# A minibinder against a bacterial nucleoside 2-deoxyribosyltransferase

On this bacterial nucleoside 2-deoxyribosyltransferase, an exposed aspartate sits where a helix gives way to a short loop, offering a negative charge beside a patch of nonpolar side chains. The starting design, a helical minibinder of 93 residues, lay across both. Every structure and effect described here was computed, and none rests on a binding measurement.

Target sequence: MESESNRRRLYFAAPLFCEAELDFNRRARDVLTSTFDVYLPQEEGGLLREMMRDGVPAQDAARLVFQRDLEALRTCSVLLISLDGRTIDEGAAVELGFAYALGKPCYGLQTDARRMLPIGNNPMIDCALRRVFRSLEELRSWAQSGGD

Starting binder: GFARVFEELVERLRGVAERDAEEIQRAFRLHYRYHMFAATLARINPELSAEFMAYANGHARELRRRFRKVGLDLRDLERLLREARRAAERAAQ

That aspartate, target D54, met R26, L30 and Y34 of the binder's second helix. Nearby, binder R33 paired with target E50, while F37 and L41 covered target L64. From the third helix, F52 reached into the nonpolar patch and Y55 hydrogen-bonded to target D60. Each candidate was compared with the baseline, the best design up to that point.

## Y34D

After Y34D, the binder showed a predicted loss in affinity relative to the baseline. The tyrosine had rested against target M51, D54 and V56 and hydrogen-bonded to D54. The candidate could not be placed reliably, but trading a ring for a negative charge beside D54 probably cost packing and added repulsion.

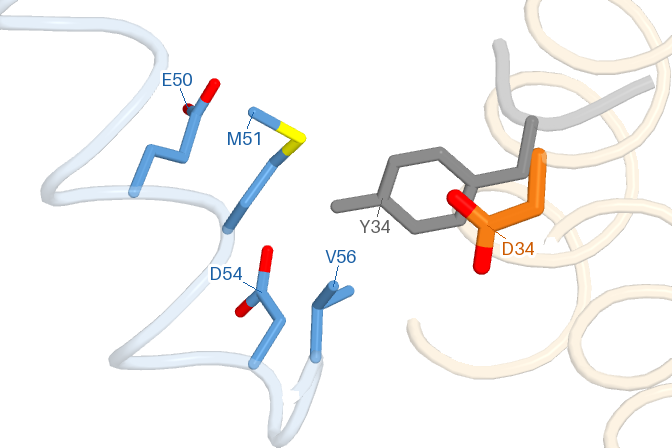
Y34D near target E50, M51, D54 and V56, with the old side chain gray, the new one orange and target residues blue. In every panel, a dashed line is a polar contact in that particular model; a bond that most other predictions lack is treated as absent in the text.

## R26W and F52G

With R26W and F52G, affinity was predicted to fall. Binder R26 had formed a salt bridge with target D54, and F52 had covered target M51, V56, D60 and L64. No dependable pose emerged, and either the lost charge or the lost ring could have been responsible.

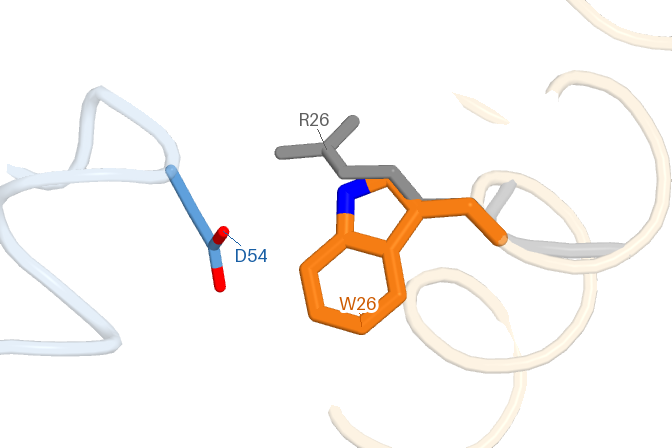
R26W beside target D54, with the variant laid onto the earlier pose.

## F52I

Modelled engagement of the target by the F52I variant waned, and its placement was uncertain. Isoleucine is nonpolar but shorter and branched near the backbone, so it may have failed to span target M51, V56, D60 and L64 as the ring had.

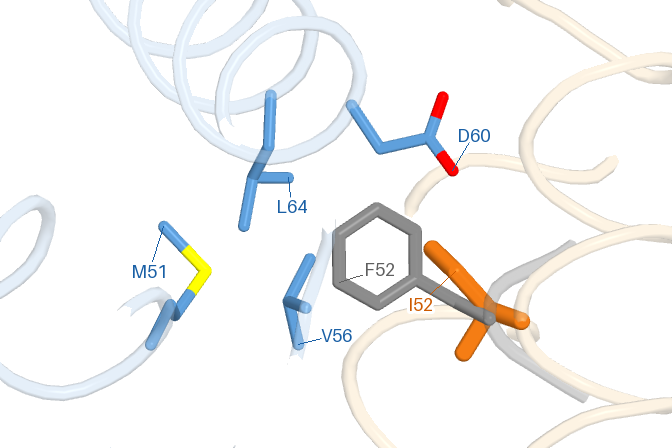
F52I among target M51, V56, D60 and L64, with the variant laid onto the earlier pose.

## L30N and F52P

After L30N and F52P, computed affinity dropped below the baseline, again without a trustworthy pose. Asparagine replaced a leucine that had leaned on target D54, while proline removed the F52 ring and may have distorted the third helix. Their effects could not be separated.

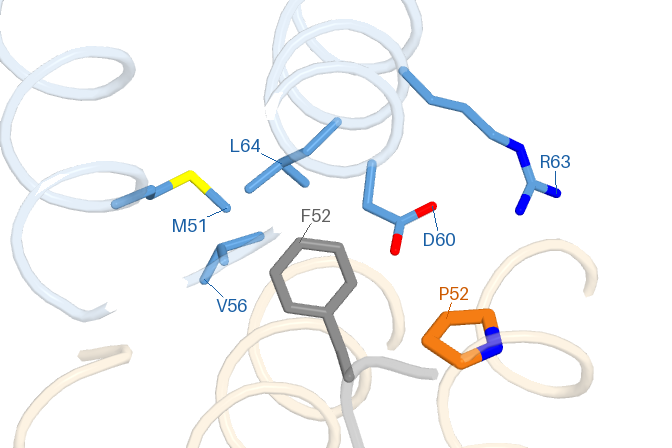
F52P near target M51, V56, D60, R63 and L64.

## E51Y

When the binder carried E51Y, its predicted affinity fell. Binder E51 had lain close to target D60, so removing its like charge might have been expected to help. The candidate's position was unresolved, and the contacts did not explain the loss.

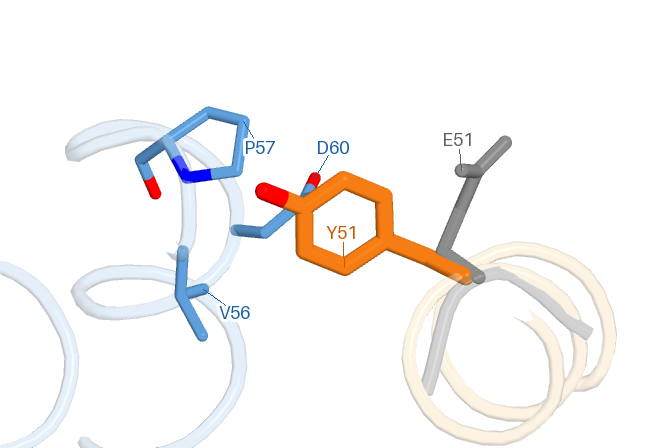
E51Y near target V56, P57 and D60, with the variant laid onto the earlier pose.

## H31F

Modelled engagement by the H31F variant intensified greatly. Neither residue at this second-helix position made steady contact with the target, yet the pose shifted. Binder R29 came to rest on target D54, L30 moved from D54 to the loop residues G55 and V56, and Y34 lost its contact with M51 and its hydrogen bond to D54. The effect was presumably indirect, perhaps through packing within the binder. This candidate became the baseline.

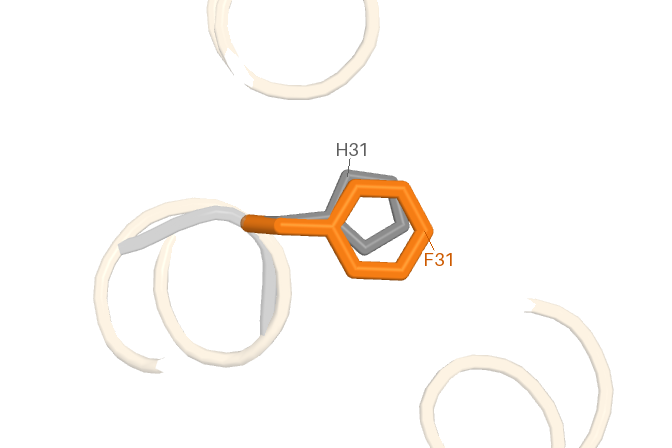
H31F, with the old binder laid onto the new pose and no target residue near enough to draw.

## A54G and Y55K

After A54G and Y55K, the binder showed a predicted gain in affinity. In the shifted pose, binder Y55 had only grazed target D60 and R63. Lysine formed a salt bridge with D60, despite the nearby positive charge of R63, and binder L48 gained contact with R63. Binder position 54 made no steady contact before or after. The bridge was a plausible cause, though not an isolated one, and both edits were carried forward.

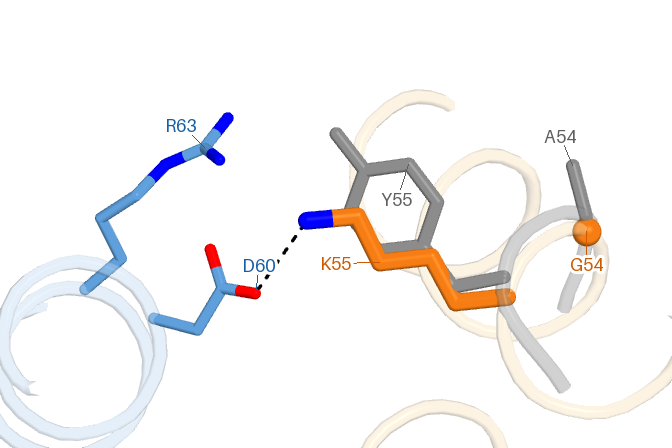
Y55K and A54G, shown with target D60 and R63.

## I44F and K55N

With I44F and K55N, affinity was expected to fall. At the end of the second helix, phenylalanine kept the isoleucine's contact with target E71 and added Q67, and binder R29 gained a salt bridge to target D54. Asparagine, however, scarcely reached target D60. Losing the lysine's bridge may have outweighed these additions, although the larger ring could also have fitted poorly.

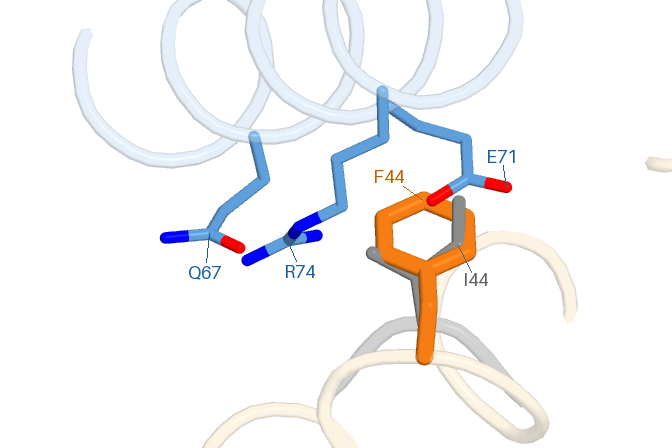
I44F near target Q67, E71 and R74.

## R29K and R33S

Modelled engagement by the R29K and R33S variant persisted essentially unchanged. Binder R33 had bridged to target E50 and D54 and lain against M51 and V56, whereas serine only brushed V56. K29 loosened its contact with target D54, and binder T40 left target R68. The contacts did not explain this tolerance, though exposed salt bridges often contribute little because water competes for their charges. Neither edit was kept.

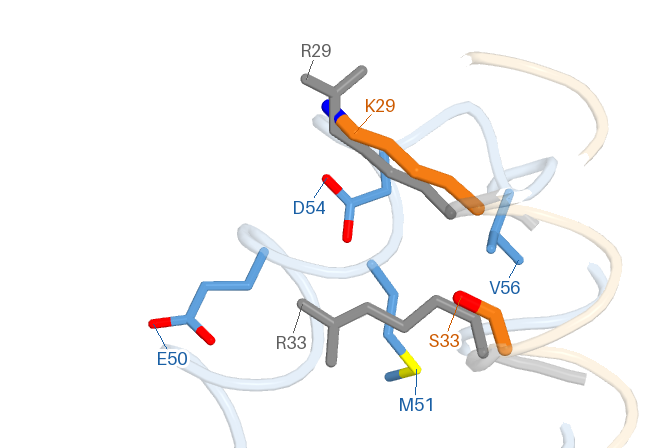
R33S and R29K near target E50, M51, D54 and V56.

## R33H and F37M

After R33H and F37M, computed affinity rose above the baseline. Histidine gave up the arginine's salt bridges but lay against target E50, M51, D54 and V56 and hydrogen-bonded to D54. Methionine kept the phenylalanine's contacts with target M51, V56 and L64 and added D60, while binder R29 gained a salt bridge to D54. A compact polar ring and a flexible nonpolar chain may together have fitted this surface more closely. Both entered the baseline.

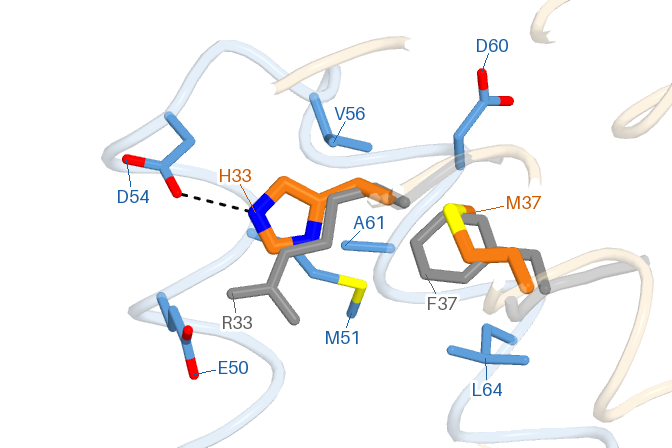
R33H and F37M among target E50, M51, D54, V56, D60, A61 and L64.

## R26K and Y34F

When the binder carried R26K and Y34F, its predicted affinity fell. Position 26 was marginal either way, its light touch moving from target G55 to D54. Binder Y34 had by now been hydrogen-bonding to target D60. Phenylalanine contacted V56, P57 and D60 but lacked the hydroxyl for that bond, the likelier source of the loss.

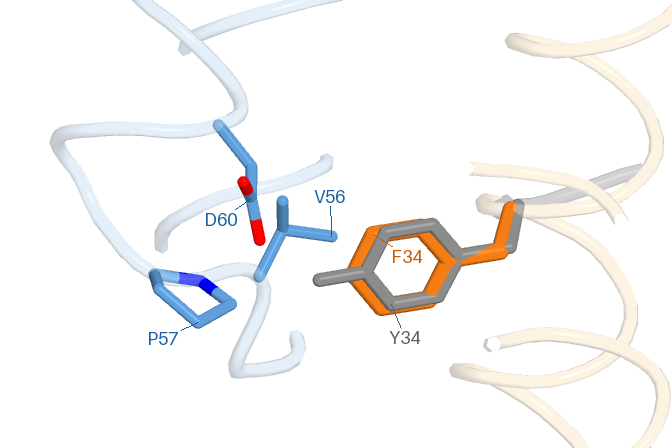
Y34F beside target V56, P57 and D60.

## R29K and R79E

Modelled engagement by the R29K and R79E variant stayed about level. Lysine preserved the arginine's packing and salt bridge with target D54. Position 79, in the binder's fourth helix, made no steady target contact with either charge. The baseline stood.

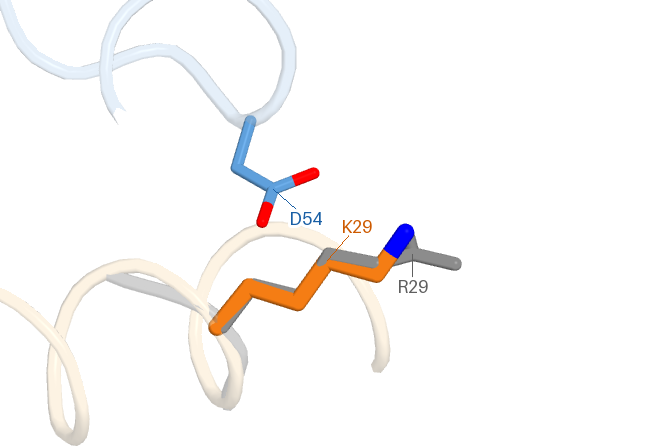
R29K beside target D54.

## L30H and N45Y

After L30H and N45Y, the binder showed a predicted loss in affinity. Histidine hydrogen-bonded to the backbone of target D54 and G55 but gave up the leucine's contact with V56. In the binder's loop, tyrosine still touched target Q67 but lost the asparagine's hydrogen bond to it. Binder M36 gained contact with target L47, yet the new interactions apparently did not repay the old.

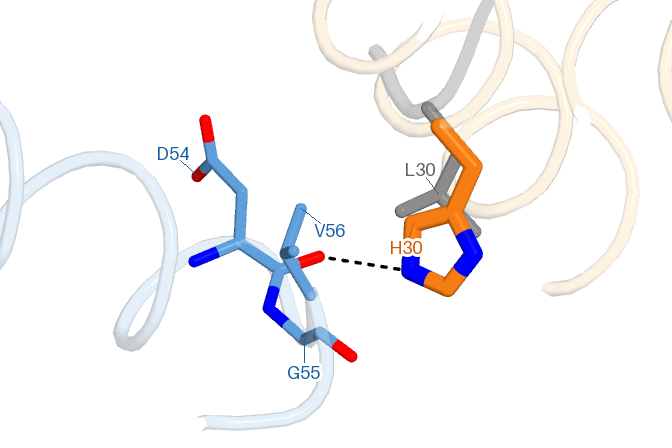
L30H beside target D54, G55 and V56.

## E51V

With E51V, affinity was predicted to fall sharply. In this baseline, binder E51 formed a salt bridge with target R63 while still lying near D60. Valine made no steady contact. The bridge probably mattered more than the repulsion, although valine's poor suitability for helices may have contributed.

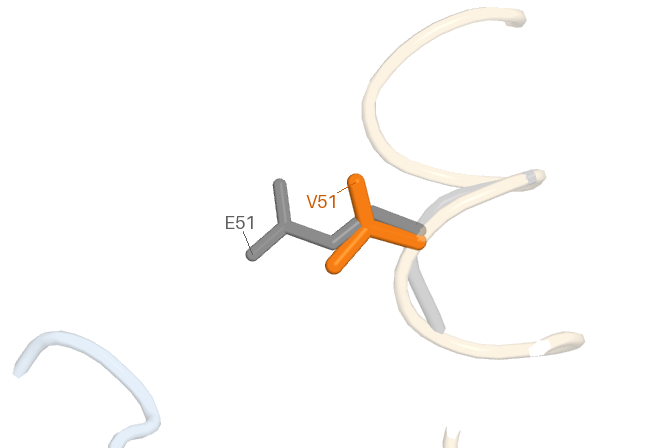
E51V, with the old binder laid onto the new pose and no target residue near enough to draw.

## T40Y and L41N

Modelled engagement by the T40Y and L41N variant waned. Tyrosine added target Q67 to the threonine's contacts with L64 and R68, but asparagine largely withdrew from L64 and Q67, where leucine had packed. Binder N45 lost its hydrogen bond to Q67, and L48 moved from target R63 to Q67. Added bulk, lost nonpolar cover or both may have unsettled this region.

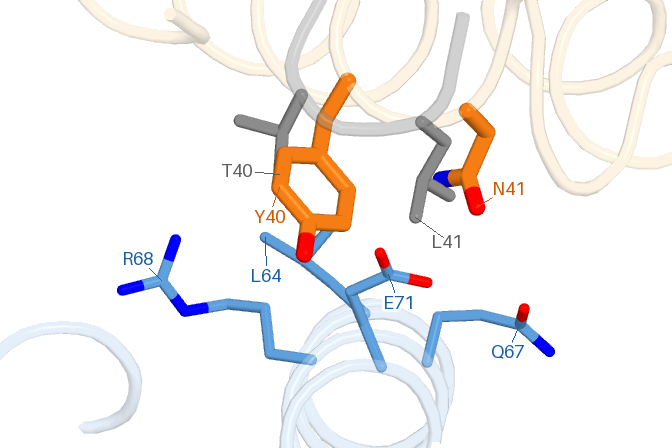
T40Y and L41N near target L64, Q67, R68 and E71.

## R29K

After R29K alone, the binder showed predicted parity with the baseline. Both side chains rested on target D54 and formed a salt bridge with it, suggesting that either long cation served. Arginine was retained.

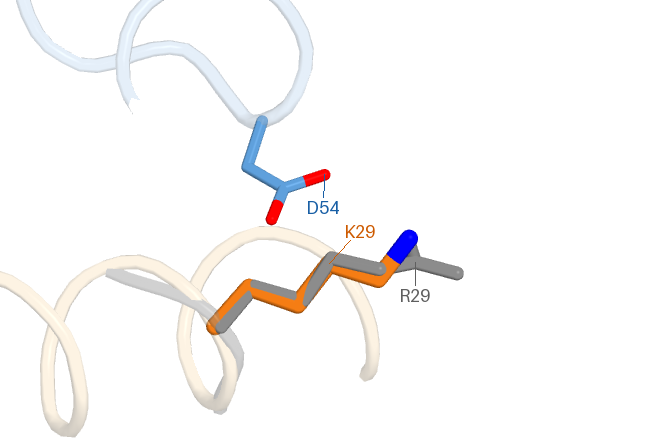
R29K next to target D54.

## What the target wants

The best design combined H31F, R33H, F37M, A54G and Y55K. Its predicted affinity was far above that of the starting binder, and its interface was modelled with confidence.

Final binder: GFARVFEELVERLRGVAERDAEEIQRAFRLFYHYHMMAATLARINPELSAEFMGKANGHARELRRRFRKVGLDLRDLERLLREARRAAERAAQ

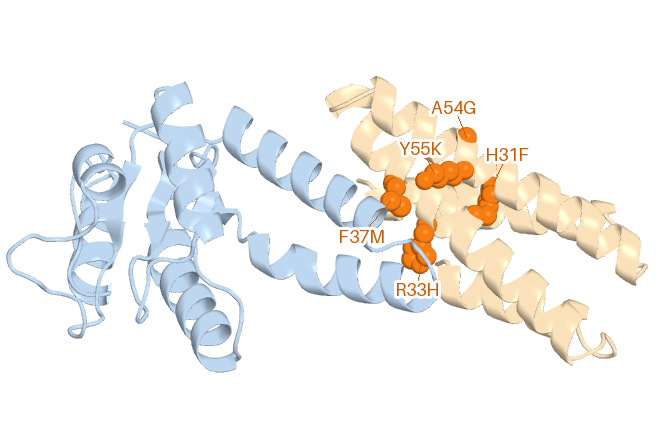
The final complex, with the target pale blue, the binder pale orange and side chains that differ from the start as orange spheres.

The predictions favored a nonpolar center bordered by matched polar groups. Binder L30, M37 and L41 covered target M51, V56 and L64 between them. At target D54, the favored arrangement was arginine or lysine at binder position 29 with histidine at 33. Target D60 took a hydrogen bond from Y34 and a salt bridge from K55, target R63 paired with E51, and target Q67 with N45. Phenylalanine was favored at 31, away from the interface, and at 52, although replacements there were tried only before the pose shifted.

The predictions argued against removing the acid at binder position 51, the tyrosine at 34 or the ring at 52. With less certainty, since these edits came in pairs, they also disfavored polar residues at 30 and 41, a neutral amide at 55, and aromatic bulk at 40, 44 and 45.